# Antibody Fv substitutions against an AlpA family transcriptional regulator

The target is an AlpA family transcriptional regulator from Pseudomonadota, or possibly one domain of it.

Target sequence: MHPNSNPQSRDHLIDIKTVCATLCRSRASLYRDIQRGEFPKPIKLGNSSRWRMSDLNKIIDPDFPKAA

Starting Fv, with the heavy chain (HC) and light chain (LC) each numbered sequentially: VH: EVQLVESGAEVKKPGSSVKVSCKASGDSFSRKIYSWVRQAPGQGLEWMGGILPILGSTNYAQKFQGRVTITADESTSTAYMELSSLRSEDTAVYYCARVATRSTGSGTFEGVIAVWGQGTTVTVSS VL: QSALTQPASVSGSLGQSVTISCTGSSSNIGGGNLVSWYQQHPGKAPNLMIYDSNRVSGVSNRFSGSKSGNTASLTISGLQAEDEADYYCSSSLSLKNYVFGGGTKLTVL

This is the structural model for those sequences.
Amino acid sequence: MHPNSNPQSRDHLIDIKTVCATLCRSRASLYRDIQRGEFPKPIKLGNSSRWRMSDLNKIIDPDFPKAA
Amino acid sequence: EVQLVESGAEVKKPGSSVKVSCKASGDSFSRKIYSWVRQAPGQGLEWMGGILPILGSTNYAQKFQGRVTITADESTSTAYMELSSLRSEDTAVYYCARVATRSTGSGTFEGVIAVWGQGTTVTVSS
Amino acid sequence: QSALTQPASVSGSLGQSVTISCTGSSSNIGGGNLVSWYQQHPGKAPNLMIYDSNRVSGVSNRFSGSKSGNTASLTISGLQAEDEADYYCSSSLSLKNYVFGGGTKLTVL
């Protein structure tokens, strides 16, 4: 997986704050989901946990109304 | 194409509870976000809460916190909204709706309530 | 009282233009929140027309949306009789948190 292979189609790395806000989950609830195998494990960058945007897409199926 | 079909009209007494169902057609039920929105007669739209079924994660408007419970059954592609301790002011049409989502180019997500059920009339009277 | 303020009613004659305002705060419009507009005919469910400045496919180009500061606007040009309906703005605070305006009844004269 290459998170930045094309500027227009990059797979962003996002932090736990962004994941929790997106899913309306507390940090504790998110880690319980991970322990149960219900949410992907993070990528560890030192002491920081990160997720790919595509990890959220495994949980939320994107769709948007077609614009005219 | 998704369609949302809600359960039939309900007549309830004050103090009781109502549970409205919302069956989604199409694919990806578990990974879509569903909201409940109500509309009292002659009044505006009022967002009540929402759920992401795959995680069971919910959020409720503060006005309904403690009285509303939103659940989902992935095996039947059905969302539910239960409102307890009913009062006459809860007489309304209750809509289920599906939130359409997209990722932004800045690493966030945004959503819009896009698909609506036909509405379920709940009448609370003594 | 709604967190988003809309006029209770607006009116316009056939062929004219009207604008419906939706005023909030920095926390629900001015912070870059996605604002959407819904049309509701009597007895029907609401129907999504616009999100920010984007018109949903199939919606007439007579409808346009804009946003500046804490105010979003829906403009309907070339008014037709079928435009007579209730119109609601909504702001997305998160994927599972929305607020609606109080609604505007459009009368076509």

Every structure here, and every gain, loss or neutral effect, is a computational estimate rather than a measurement.

## LC Y51N + LC V56I

In the framework, LC Y51 lies against target F64 and P65 and hydrogen-bonds to the P65 backbone. LC V56, in CDR-L2, also touches P65. Looking at this pair, the predicted binding verdict is neutral, so the starting design remains the current lead.

The isoleucine still meets P65, but the asparagine keeps only F64, which HC A100 no longer touches. The tyrosine's hydrogen bond appears dispensable in this combination.

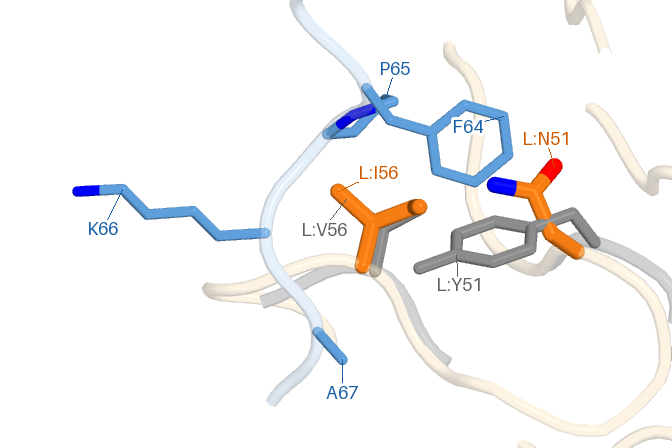
LC Y51N + LC V56I beside target F64 and P65, with old side chains in gray, new ones in orange and target residues in blue. Here and below, any dashes link polar atoms that lie close in one sampled model; the text goes by what most predictions agree on, which may be fewer bonds.

## HC R102V + HC E110M

Both positions lie in CDR-H3, where HC R102 rests on target F64 and HC E110 just grazes it. With these substitutions present, the Fv's hold is expected to loosen.

The mutant cannot be placed reliably on the target, so there are no new contacts to interpret. Removing two charges may unsettle the loop, but either substitution could be responsible.

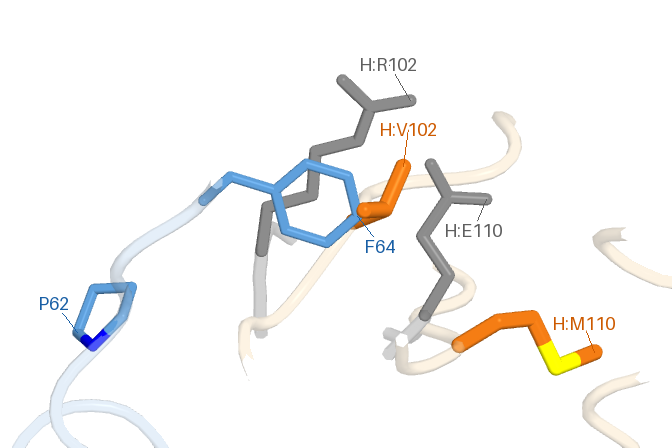
HC R102V + HC E110M, superimposed on the earlier design's pose, near target P62 and F64.

## HC S103E + HC F109Y

Also in CDR-H3, HC S103 touches target M53, while HC F109 sits against T22, M53 and L56. It seems from the prediction that this pair favors binding, and the mutant becomes the current lead.

Both residues keep their contacts and add hydrogen bonds to target N57, and the tyrosine also reaches I60 and P62. A ring tipped with a hydroxyl plausibly suits a hydrophobic patch with a polar edge, although this mutant alone cannot divide the credit.

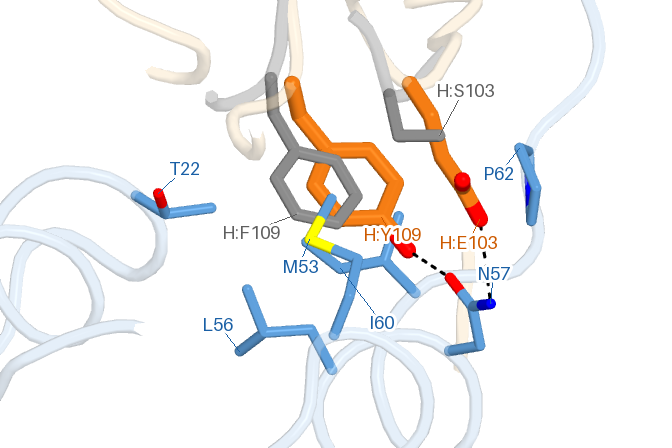
HC S103E + HC F109Y with target T22, M53, L56, N57, I60 and P62.

## HC K32R + HC E103Y

HC K32, in CDR-H1, forms salt bridges with target D61 and D63 and a hydrogen bond to the D61 backbone. HC E103 contacts target M53 and N57. Together, the substitutions are a predicted loss for binding.

No dependable pose emerges. Arginine keeps the charge but may fit the aspartates less well, or tyrosine may be too bulky for its site.

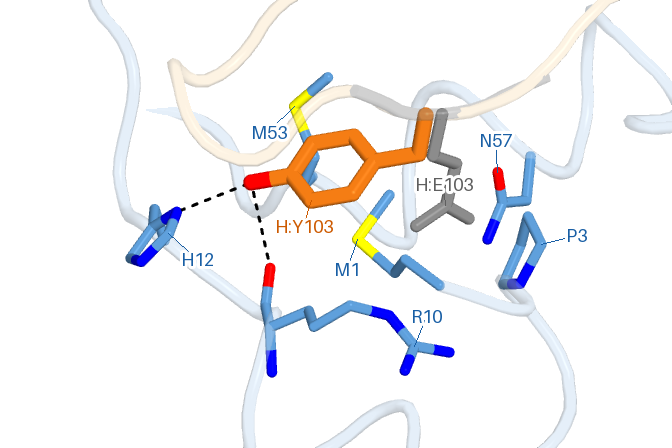
HC E103Y with target residues including H12, M53 and N57.

## LC K96F

LC K96, in CDR-L3, hydrogen-bonds to the backbone of target L23 and leans on C24. The bottom line on this substitution is greatly improved predicted binding, making it the current lead.

Phenylalanine gives up the hydrogen bond and lies against both L23 and C24. Nearby, HC S57 moves from target R25 to C24, and HC N59 also picks up C24. These nonpolar target side chains probably prefer an aromatic neighbor to a charge that is costly to strip of water.

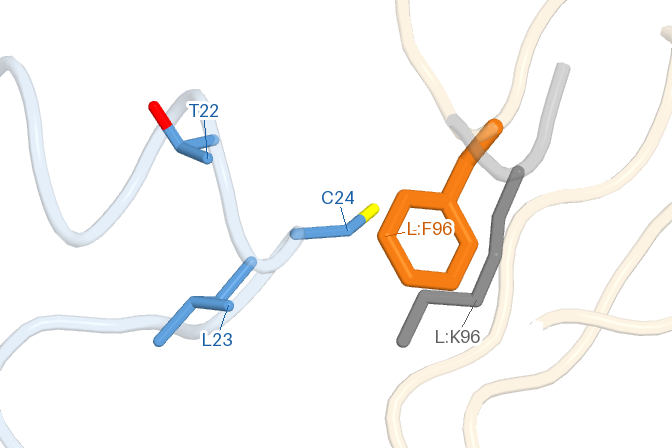
LC K96F beside target T22, L23 and C24.

## HC G107K

HC G107, in CDR-H3, brushes target H12, I14, T18 and M53. For lysine here, the computed verdict is neutral, and the current lead stands.

The lysine finds no lasting partner and probably stays solvated. Neighboring HC T108 gains contact with target I14 and a hydrogen bond to T22, without evident benefit.

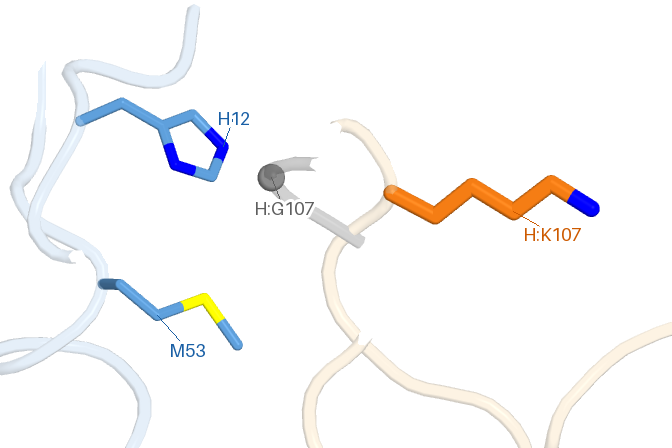
HC G107K with target H12 and M53.

## HC G111N

Further along CDR-H3, HC G111 makes only glancing contact with target F64. With asparagine in place, the Fv's grip is expected to stay about the same.

The new side chain is just as peripheral. LC L95 gains target T22, while HC A100 loses its packing against target D63 and HC T101 loses one hydrogen bond to it. These small changes may offset one another.

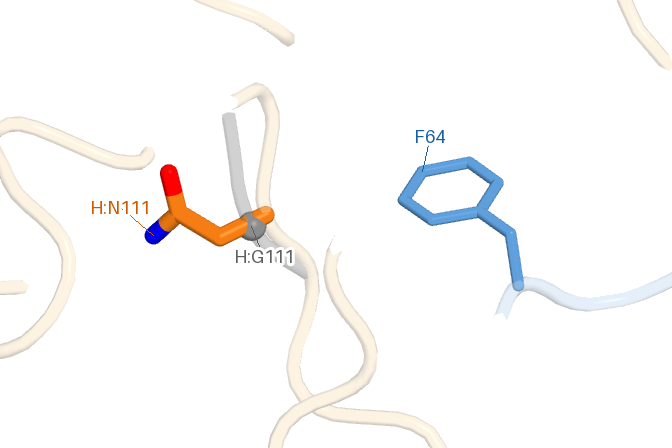
HC G111N near target F64.

## HC E103D

HC E103 rests against target M53 and hydrogen-bonds to N57. It seems that aspartate, placed in the current lead, is inconsequential for predicted binding.

One methylene shorter, it scarcely reaches either residue, and the salt bridge from HC R31 to target D61 also disappears. The glutamate's contacts apparently contribute little.

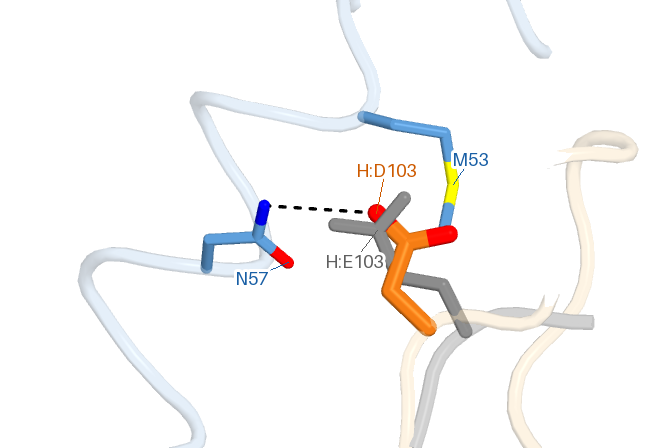
HC E103D beside target M53 and N57.

## HC S57Q + LC L95H

HC S57, in CDR-H2, hydrogen-bonds to the target L23 backbone and touches C24. LC L95, in CDR-L3, skims target T22 and I60. This pair is a large loss for modelled binding.

The pose shifts, with the histidine bonding to target N57 and the glutamine only grazing that residue. HC E103 gains a salt bridge to target K58, but HC S28 stops packing against target D61, and HC R31 loses its bonds to the N57 and K58 backbone. One or both larger side chains may not fit the original arrangement.

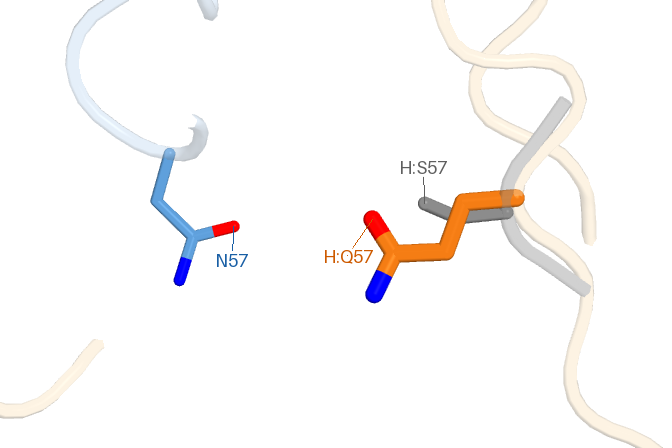
HC S57Q near target N57, with the previous Fv superimposed on the new pose.

## HC S106H

HC S106, in CDR-H3, lies just within reach of target H12. The bottom line on histidine is that predicted binding is essentially unaffected.

The ring engages H12 no more closely than serine does, suggesting spare room at the rim of the interface.

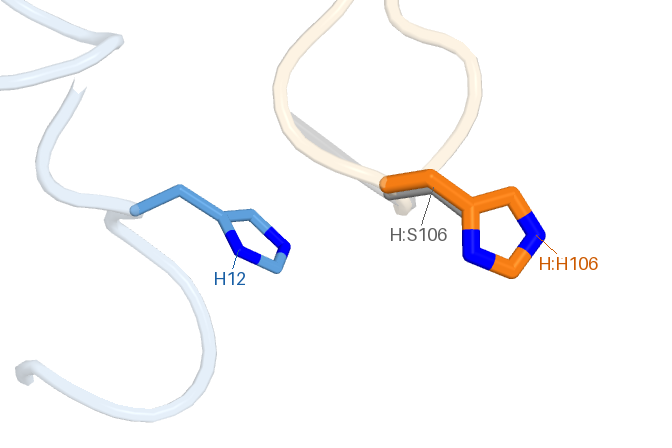
HC S106H near target H12.

## HC S106G

This mutant removes the side chain of the same serine, lightly in contact with target H12. Looking at glycine, the computed binding verdict is neutral.

No persistent target contact remains there, so the serine hydroxyl probably supplies little.

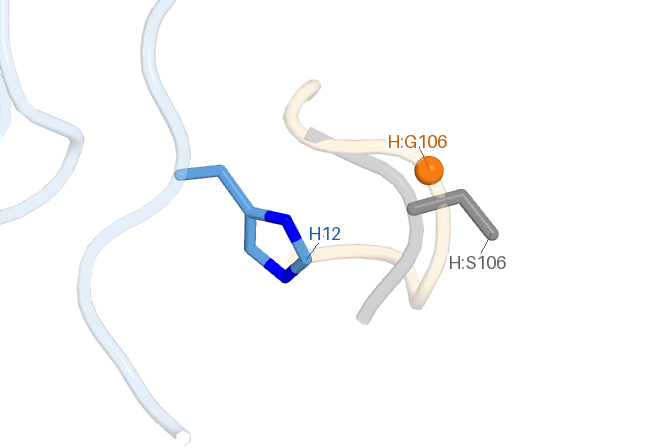
HC S106G with target H12.

## HC K32I + HC L55Y

HC K32 pairs with target D61 and D63. HC L55, in CDR-H2, nestles among target L23, R25, D33 and I59, its backbone bonding to R25. With both substitutions present, the hold on the target is predicted to weaken.

Isoleucine forfeits both salt bridges, and HC A100 and HC T101 each lose a contact with D63. Tyrosine keeps R25 and I59 but trades L23 and D33 for target F39 and a bond to the E38 backbone. Lost charge pairing is a plausible cause, though the tyrosine's effect cannot be separated from it.

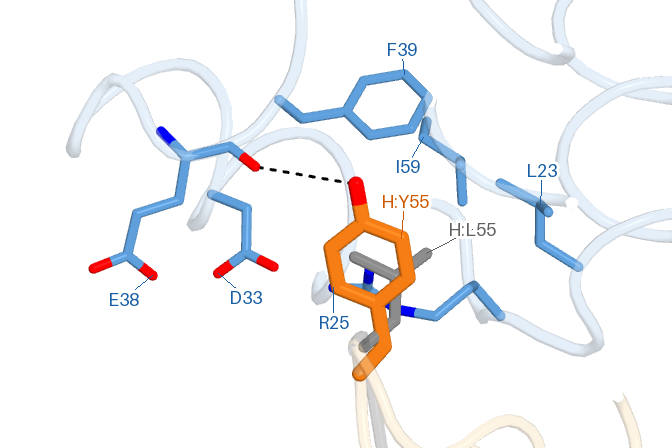
HC L55Y among target L23, R25, D33, E38, F39 and I59.

## HC I33F + HC T101G

HC I33, in CDR-H1, grazes target I60. HC T101, in CDR-H3, sits against I60 and uses its backbone to hydrogen-bond with target D63. In the current lead, this pair appears strongly unfavorable to predicted binding.

Phenylalanine now meets I60, while glycine retains only the bond between backbones. HC R31 gains a bond to the I60 backbone but loses its D61 salt bridge, and HC Y109 loses a bond to the target N57 backbone. A more flexible loop, crowding by the ring, or both could explain the result.

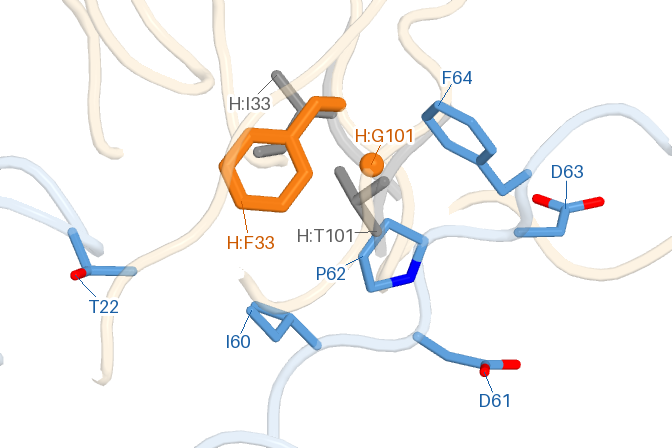
HC I33F + HC T101G with target T22 and I60 through F64.

## HC E103S

This substitution restores the starting serine in place of the glutamate that contacts target M53 and N57. The reversion is computed to be binding-neutral, and the current lead keeps its glutamate.

Serine loses the N57 hydrogen bond and only brushes M53. Since HC Y109 is still present, the earlier gain from HC S103E + HC F109Y most likely comes from the tyrosine.

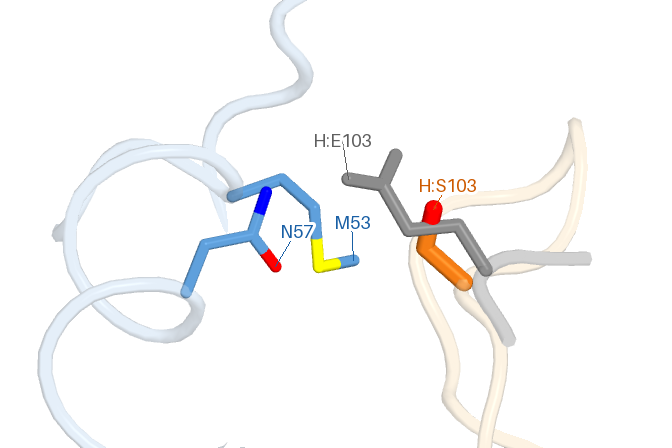
HC E103S beside target M53 and N57.

## HC S106P

Here proline replaces HC S106, whose only contact is a faint one with target H12. The bottom line is little change in expected binding.

Proline settles against H12, and the HC G107 backbone gains a hydrogen bond to target T22. With histidine, glycine and proline all tolerated, this position seems to matter little.

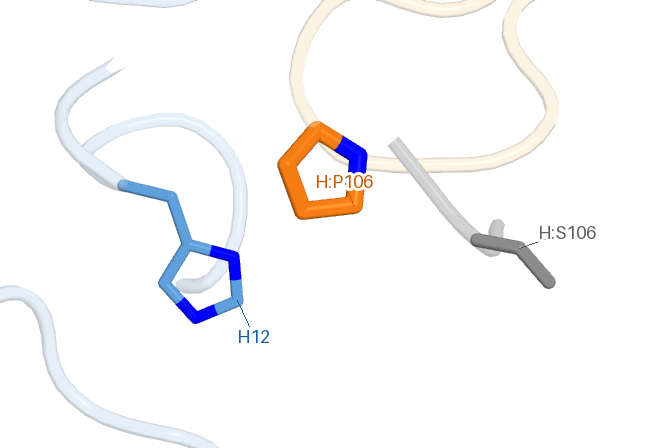
HC S106P near target H12, with the previous Fv superimposed on the new pose.

## HC L52Y + HC T101K

HC L52, in CDR-H2, lightly touches target L23, I59 and I60, while HC T101 contacts target I60 and D63. For this pair, the predicted verdict is strongly unfavorable.

Tyrosine merely skims I59. Lysine keeps the D63 hydrogen bonds and adds one to the target D61 backbone, but leaves I60. HC S28 loses D61, and HC R31 loses its bond to the target N57 backbone. The added bulk may disturb CDR-H1, although neither substitution is tested alone.

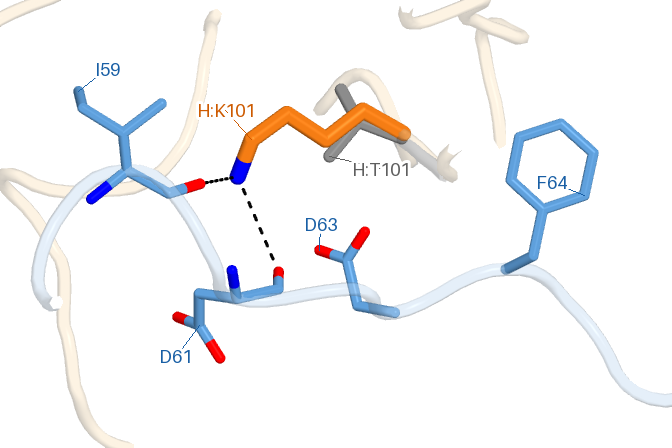
HC T101K with target I59, D61, D63 and F64, with the previous Fv superimposed on the new pose.

## HC S103E + HC F109Y + LC K96F

The best design overall carries these three substitutions. Its interface is modelled with confidence, and its predicted binding is far better than that of the starting Fv.

Final sequence: VH: EVQLVESGAEVKKPGSSVKVSCKASGDSFSRKIYSWVRQAPGQGLEWMGGILPILGSTNYAQKFQGRVTITADESTSTAYMELSSLRSEDTAVYYCARVATRETGSGTYEGVIAVWGQGTTVTVSS VL: QSALTQPASVSGSLGQSVTISCTGSSSNIGGGNLVSWYQQHPGKAPNLMIYDSNRVSGVSNRFSGSKSGNTASLTISGLQAEDEADYYCSSSLSLFNYVFGGGTKLTVL

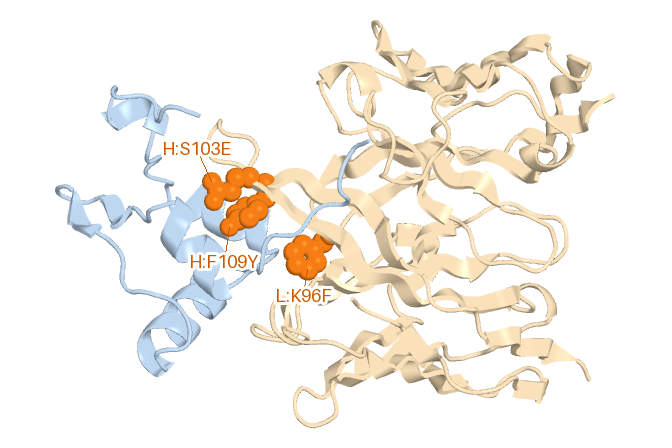
The whole final complex, with the target in pale blue, the Fv in pale orange and the side chains of HC S103E + HC F109Y + LC K96F as orange spheres.

The predictions favor aromatic side chains on two largely nonpolar target patches: phenylalanine at LC 96 against L23 and C24, and tyrosine at HC 109 against T22, M53, L56 and I60, with hydrogen bonds to N57.

They also favor preserving the contacts along target I59 to F64. HC R31, HC K32 and HC R98 supply positive charge for D61 and D63, HC L55 covers I59, compact HC T101 meets I60 and D63, and HC R102 rests on F64. The case for these residues is less direct, coming from modelled contacts and paired substitutions.

The substitutions tried singly at HC 103, HC 106, HC 107 and HC 111 make little predicted difference, even when they add contacts. What the predictions disfavor are the pairs that replace HC K32 or HC R102 and, most strongly, those that enlarge HC S57 and LC L95 together or replace HC T101 while adding an aromatic ring near target I59 and I60.